Biochemist: The target is ferrous iron transport protein A from Neobittarella massiliensis: MRAKELPARTLRDLRPGQSGRVGEVGGSGPLRTRLLELGLTPGVRVLVKKVAPFGDPIEISLRGYVLSLRKSQAQEITLAGR

The starting antibody Fv, numbered sequentially along its heavy (H:) and light (L:) chains, is: VH: QVQLQESGPGLVKPSETLSLTCTVSGGSISSSGVYWGWIRQPPGKGLEWIGSIDYDGTAYYNPSLKSRVTISVDTSKNQFSLKMNSMTAADTAVYYCARQRVVPVPGGRGGRTSGFDYWGQGTLVTVSS VL: QSALTQPPSVSGAPGQRVAISCTGSSAFAGEPFYVHWYQQLPRTAPKLLIYGNSNRASGVPDRFSGSQSGTSASLVITGLQPEDEADYFCQSADPSQQVLVFGTGTKVTVL

Structure prediction before any mutation:
């Protein structure tokens, strides 16, 4: 058992029905800009609603709307403390 | 304990539309974390995924079939359905409905995967004049 | 082109070990490769054996095991029994092409 894999560290680690607050938004310049434009900004609460049948993307709810986020995008978004 | 049963005609004429229904019992079609899928198998051949739908109506289709396939759900009847237009002899197959669960991969970092854990018995659909 | 290739057949005597490979095309490279395995007895629906590479479904005997490395996966049957004579399919997903893919299938014959 690996301790690093127990707690959720990024949006990628949230399961359907779980929520968390956005901490830091990483990634390359264009990727980071796109994520911020989608409303994934520090402090926003995100709920993971479901996962596509392929295991990716995930459907998330934030700011009163719903969008799809790929696993590669979600891993660039850390979770803040409660 | 979940059971799935296909129903519909076993014979379809060329160019006509196939219509099949899957009835779910022993559980609710309105379950979160699952998709309801259609898979087909030509006689003596392999399996082909047709599409999957969740209870809110969000559907995904095999790109090779997408132009002529529609999957729908009727939560009041605990059923989901397949329509496939423009049938040809190449579409002769056993058609299965199945439940697809999306689960985390044990030991993976946020990895998710999905498999078909319950299947109907299948129904043979023959396309012939 | 997302494809999963399996040997058409394998055989073994009762008590022997057989292995079935499932090799993904290059479309599966670059992401974790997760494979499910199904057993299909003659004239029956497929049954889930292994999910997520190595996890046995409920009620599946421990003589069935799965493993994965790179874009290849393997189903191993130890202590082969007559009732294991069936077709076996692997299955995976290509999220970028939004498709679920079944392997070409392997017939296991018990001698």
């Amino acid at each position: 058992m690996r301790a690093k894999e127990l707690p959720a560290r990024t949006l990628r680690d949230l399961r359907p029905g779980q929520s968390g607050r956005v901490g830091e938004v990483g990634g390359s310049g264009p990727l980071r800009t796109r994520l911020l434009e989608l409303g994934l900004t520090p402090g926003v609460r995100v709920l993971v609603k479901k996962v596509a049948p392929f295991g990716d993307p995930i459907e998330i709810s934030l700011r009163g709307y719903v969008l799809s986020l790929r696993k590669s995008q979600a891993q660039e978004i850390t979770l803040a403390g409660r | 304990q979940v059971q799935l049963q296909e129903s519909g005609p076993g014979l379809v004429k060329p160019s006509e539309t196939l219509s099949l229904t899957c009835t779910v019992s022993g559980g609710s079609i309105s379950s979160s974390g699952v998709y309801w899928g259609w898979i087909r198998q030509p006689p003596g051949k392999g399996l082909e995924w047709i599409g999957s739908i969740d209870y809110d109506g969000t559907a995904y289709y095999n790109p090779s079939l997408k132009s002529r396939v529609t999957i729908s759900v009727d939560t009041s009847k605990n059923q989901f359905s397949l329509k496939m237009n423009s049938m040809t002899a190449a579409d002769t197959a056993v058609y299965y409905c199945a439940r697809q669960r999306v689960v985390p991969v044990p030991g993976g970092r946020g990895g998710r995967t999905s498999g078909f854990d319950y299947w109907g018995q299948g129904t043979l659909v023959t396309v012939s004049s | 082109q997302s494809a999963l290739t399996q040997p058409p057949s394998v055989s073994g005597a009762p008590g022997q070990r057989v292995a079935i490979s499932c090799t993904g095309s290059s479309a599966f490279a670059g992401e974790p490769f997760y494979v499910h395995w199904y057993q299909q007895l003659p004239r029956t629906a497929p049954k889930l054996l292994i999910y997520g590479n190595s996890n046995r479904a409920s009620g599946v005997p421990d003589r069935f095991s799965g493993s994965q490395s790179g874009t290849s996966a393997s189903l191993v049957i130890t202590g082969l029994q007559p009732e294991d004579e069936a077709d076996y399919f692997c299955q995976s997903a290509d999220p970028s092409q939004q498709v679920l893919v079944f392997g070409t299938g392997t017939k296991v014959t018990v001698l």

Structural biologist: All structures and binding effects here are computed, not measured.

Biochemist: The first mutant is L:E31D/A93I. L:E31 has no steady contact, and L:A93 rests against the target's F54. Is predicted binding lower or higher?

Structural biologist: Lower, with no reliable placement on the target. Isoleucine may crowd F54, but the mutations aren't tested separately.

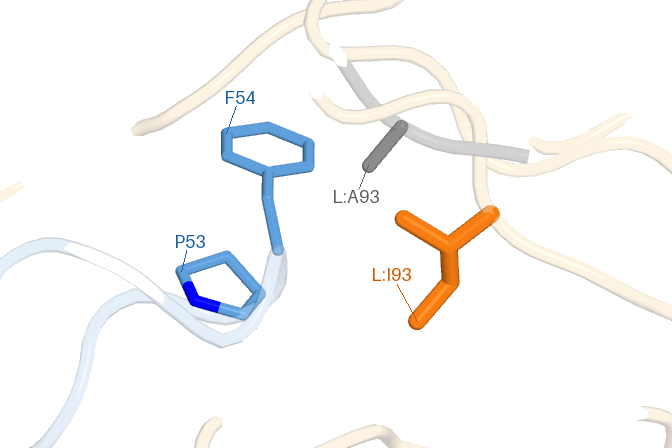
L:A93I beside target P53 and F54, with the old side chain gray, the new one orange and target residues blue. Only one of the repeated predictions is pictured each time, with dashes for its possible hydrogen bonds; only those that persist from model to model count as bonds in the text.

Biochemist: H:Y35 lies against target A52 and P53 and hydrogen-bonds to V51's backbone. Claim: H:Y35W and the start are predicted to bind about equally. True or false?

Structural biologist: False; the mutant is predicted to bind better and becomes the running best. Tryptophan keeps those contacts and reaches target K50. Its broader ring probably buries more surface, outweighing a lost hydrogen bond between H:S114 and P53.

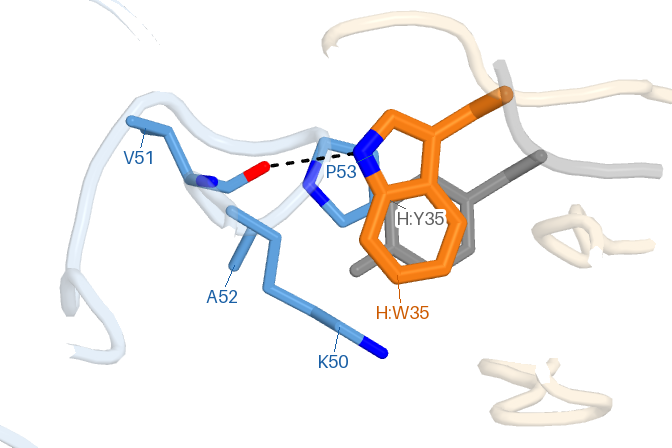
H:Y35W with target K50, V51, A52 and P53.

Biochemist: Judge H:R101E/V102T, where H:R101 lacks steady contact and H:V102 meets target V51. Does predicted binding drop?

Structural biologist: No, it holds steady, and the running best stays. The pose shifts, but threonine, shaped much like valine, still meets V51, and the glutamate finds no partner.

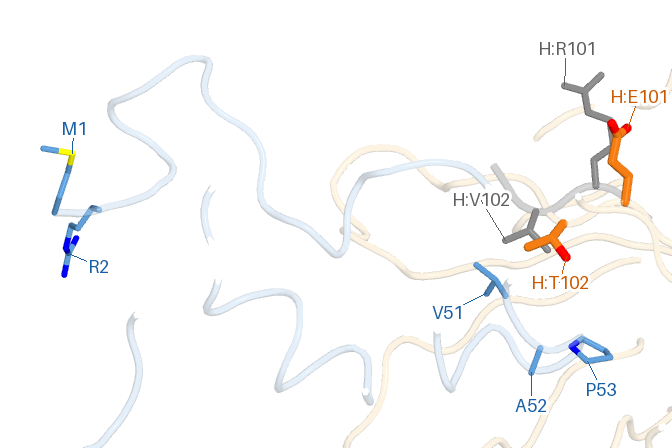
H:R101E/V102T with target V51, A52 and P53.

Biochemist: L:Q98 leans on target F54. Does L:Q98G make the modelled binder less effective?

Structural biologist: Yes, less effective. Glycine only grazes F54, so the glutamine side chain probably helps enclose that ring.

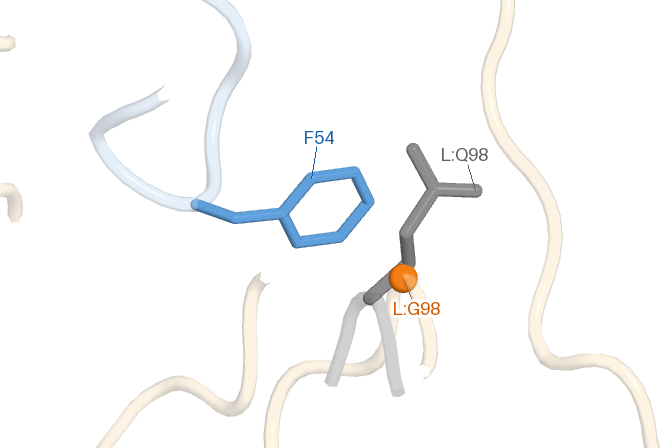
L:Q98G beside target F54.

Biochemist: H:V102 meets target V51, and H:G111 brushes R12. Is predicted binding lower or higher after H:V102T/G111V?

Structural biologist: Higher, and both are carried forward. H:T102 only skims target P16 and V51, while H:V111 settles against R15 and P16 and its backbone hydrogen-bonds to K71. H:R109 also bonds to P7's backbone. A wider CDR-H3 footprint may explain the gain, though neither mutation is isolated.

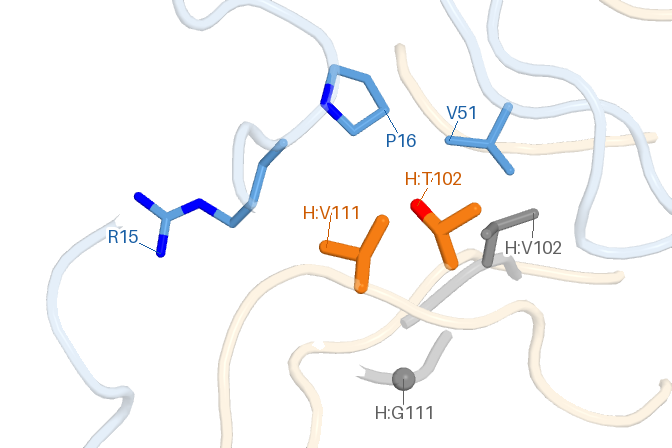
H:V102T/G111V with target R15, P16 and V51, the old binder overlaid on the new pose.

Biochemist: H:D56 forms a salt bridge with target K50, and L:V99 grazes F54. Claim: H:D56E/L:V99F ties the running best in predicted binding. True or false?

Structural biologist: False; it is predicted to bind worse. The bridge survives and L:F99 still only grazes F54, but L:P95 and L:Q98 lose their hold on that ring, which may be the cost.

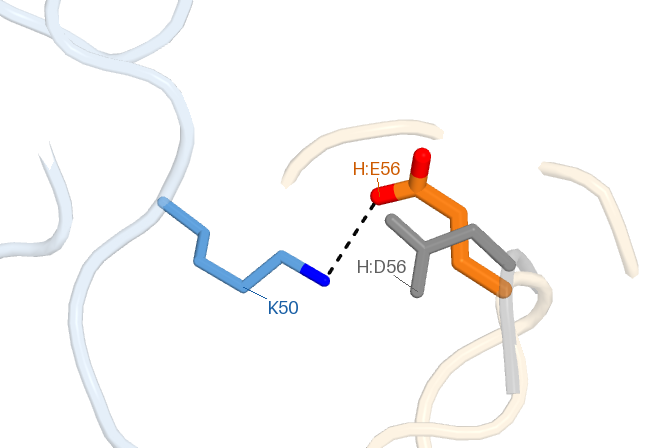
H:D56E with target K50.

Biochemist: H:Y60 covers target A52, P53 and F54, and H:G110 shares a backbone hydrogen bond with D13. Judge H:Y60T/G110N: does predicted binding drop?

Structural biologist: Yes, sharply, and no dependable pose emerges. Threonine probably cannot cover what tyrosine does, though losing glycine's flexibility could also matter.

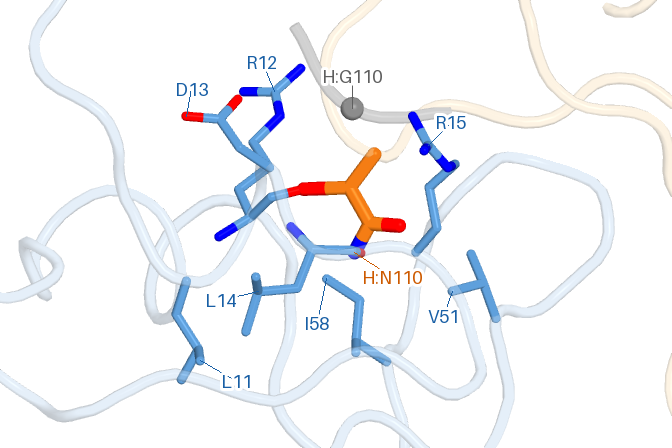
H:G110N near target R12, D13, L14 and R15.

Biochemist: H:S32 brushes target P16, while H:T113 touches P53 and hydrogen-bonds to its backbone. Does H:S32G/T113M make the modelled binder less effective?

Structural biologist: No, more effective, and this becomes the running best. H:G32 has no steady contact, and H:M113 gives up the hydrogen bond but spans V51 and P53. Methionine plausibly suits that nonpolar patch, although the pair shares the credit.

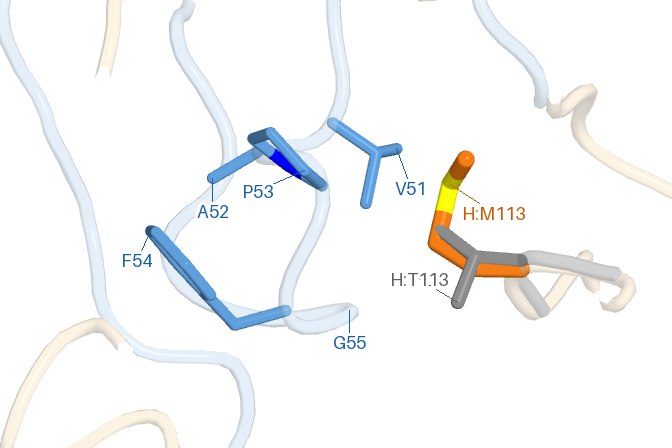
H:T113M with target V51, A52, P53 and F54.

Biochemist: H:R109 stretches along target L6, P7, D13 and the like-charged R9, bonding to P7's backbone. L:P95 touches F54 and D56. Is predicted binding lower or higher after H:R109A/L:P95V?

Structural biologist: Neither; essentially the same, so it isn't kept. The alanine retains only D13, the valine only D56. Relief from repulsion, plus contacts gained by H:G110 with D13 and H:V111 with P16, may offset the losses.

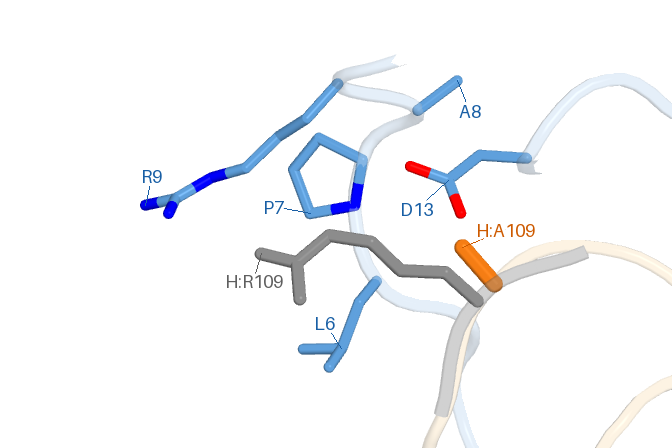
H:R109A with target L6, P7, R9 and D13.

Biochemist: H:P104 rests against target E5, and L:L100 against F54. Claim: H:P104L/L:L100Q leaves predicted binding about equal. True or false?

Structural biologist: False; it is predicted to bind far worse, without a trustworthy pose. Glutamine may be too polar beside F54, or CDR-H3 may need proline's rigidity.

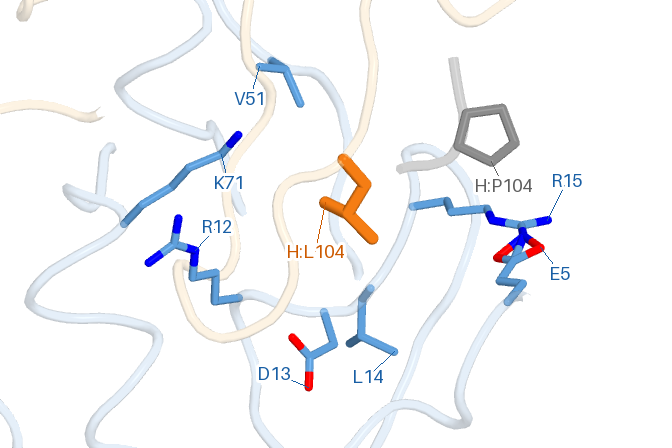
H:P104L overlaid on the earlier pose, near target E5 and R15.

Biochemist: Judge H:Y60S/R109K, replacing the ring over target A52 to F54 and the arginine along L6, P7, R9 and D13. Does predicted binding drop?

Structural biologist: Yes, steeply, with no reliable placement. Since an earlier mutant tolerates alanine at H:109, I suspect the missing tyrosine.

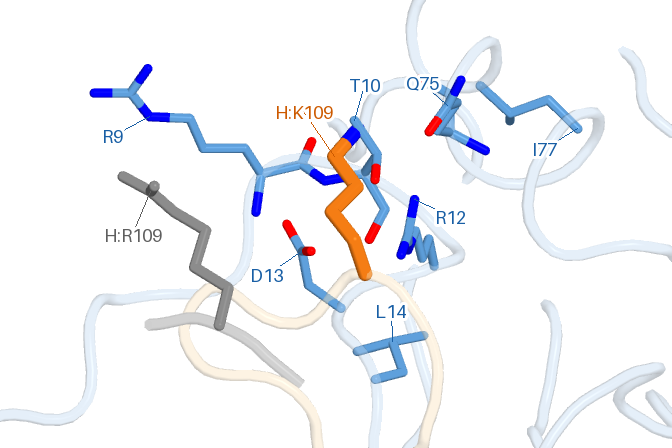
H:R109K overlaid on the earlier pose, near target R9, R12 and D13.

Biochemist: Does H:P104I/R109F, changing the proline at target E5 and that same arginine, make the modelled binder less effective?

Structural biologist: Yes, less effective. H:I104 meets R15 instead, and H:F109 only skims R12. Although H:T102 gains P16, H:G108 loses its backbone bond to L6, and H:R112 nears the like-charged K71. The loop seems to sit less favorably.

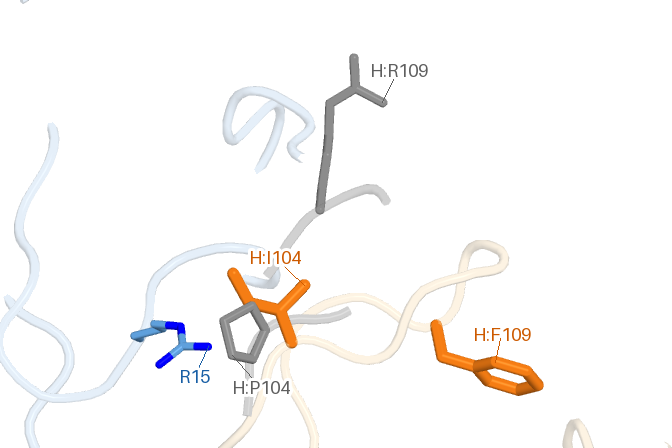
H:P104I/R109F with target R15, the old binder overlaid on the new pose.

Biochemist: H:Q100 hydrogen-bonds to target P53's backbone, and H:V105 brushes K4. Is predicted binding lower or higher after H:Q100M/V105T?

Structural biologist: Neither, so the running best stands. Methionine just grazes P53, and threonine has no steady contact. Rearrangement may compensate: H:G107 takes over the L6 bond from H:G108, which now bonds to R15, and H:R109 trades its P7 contact for a salt bridge with D13.

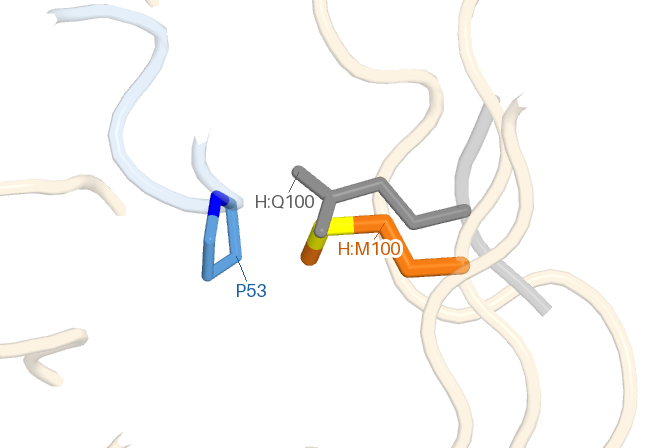
H:Q100M beside target P53.

Biochemist: H:G108 pairs with target L6 backbone to backbone, and L:V99 grazes F54. Claim: H:G108V/L:V99W matches the running best in predicted binding. True or false?

Structural biologist: False; it is predicted to bind worse. H:V108 loses steady contact, H:R109 slips off P7 and H:V111 loses its K71 bond, while the tryptophan still only grazes F54. Valine may distort the loop, but both mutants with an aromatic at L:99 also fare worse.

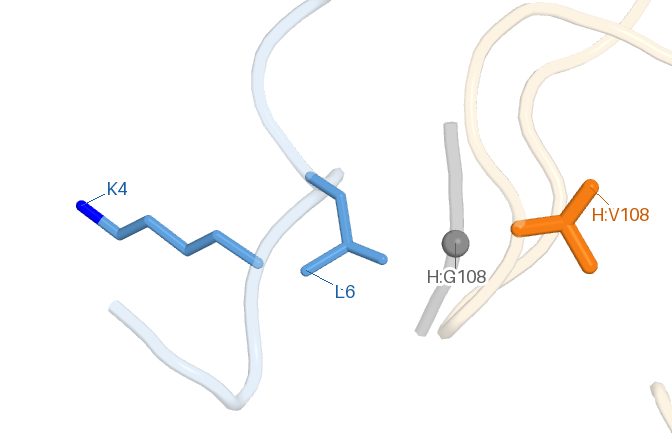
H:G108V near target K4 and L6.

Biochemist: Judge H:P104V/L:L100F, at the positions touching target E5 and F54. Does predicted binding drop?

Structural biologist: Yes, greatly. Both contacts persist, and L:F100 adds P53. H:V111 gains V51 and H:S114 bonds to P53, while H:W35 loses K50, H:R109 loses P7 and H:M113 loses P53. This reshuffling doesn't clearly explain so large a fall.

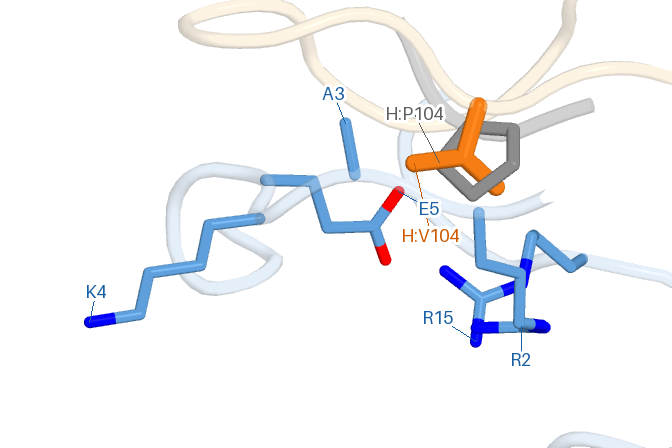
H:P104V near target K4, E5 and R15.

Biochemist: H:D54 forms a salt bridge with target K50, and L:L100 flanks F54. Does H:D54Q/L:L100S make the modelled binder less effective?

Structural biologist: Yes, far less, and no convincing pose remains. Glutamine lacks the charge for K50, and serine offers F54 little nonpolar surface; either could be responsible.

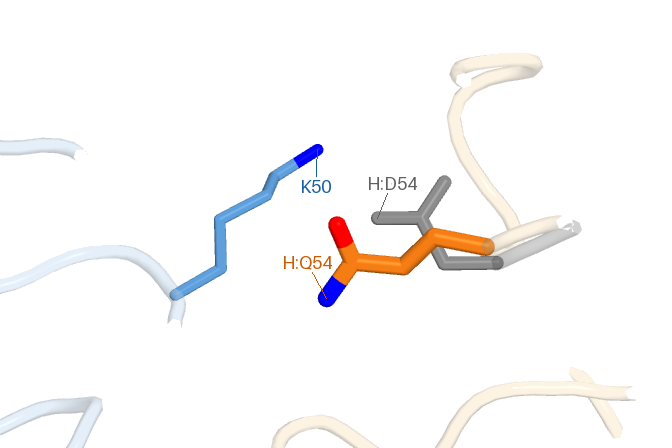
H:D54Q overlaid on the earlier pose, with target K50.

Biochemist: Which design is best overall?

Structural biologist: The one carrying H:S32G/Y35W/V102T/G111V/T113M, with a confidently modelled interface and far better predicted binding than the start: VH: QVQLQESGPGLVKPSETLSLTCTVSGGSISSGGVWWGWIRQPPGKGLEWIGSIDYDGTAYYNPSLKSRVTISVDTSKNQFSLKMNSMTAADTAVYYCARQRTVPVPGGRGVRMSGFDYWGQGTLVTVSS VL: QSALTQPPSVSGAPGQRVAISCTGSSAFAGEPFYVHWYQQLPRTAPKLLIYGNSNRASGVPDRFSGSQSGTSASLVITGLQPEDEADYFCQSADPSQQVLVFGTGTKVTVL

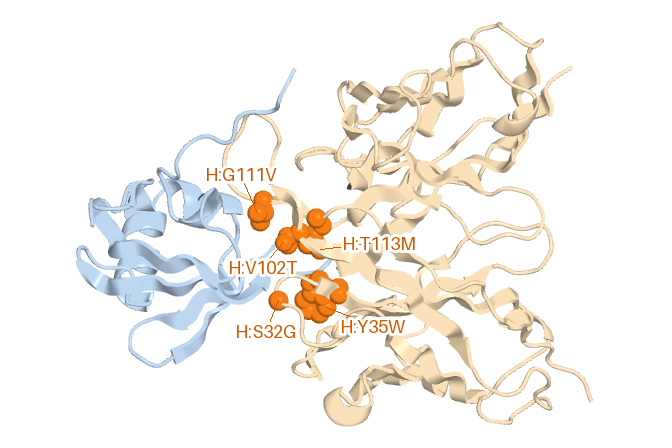
The final complex, target pale blue and binder pale orange, with changed side chains as orange spheres.

Biochemist: What does this target want from a binder?

Structural biologist: The predictions favor a close fit around target K50 to F54. K50 pairs with the acidic H:D54 and H:D56 and the hydroxyl of H:T58. The nonpolar V51 to P53 stretch suits the large rings of H:W35 and H:Y60, alongside H:M113. F54 is enclosed by H:W49, H:Y60, L:A93, L:P95, L:Q98 and L:L100. CDR-H3 extends the interface, with H:P104 at target E5, glycines H:G107 and H:G108 pairing with the K4 and L6 backbones, and H:V111 against R15.

The predictions disfavor glycine at L:98. With the caveat that these come in pairs, they also disfavor small polar residues at H:60, aromatics at L:99, and every replacement tried for L:L100 or H:P104. H:Q100 and H:R109 look more negotiable, despite their hydrogen bonds.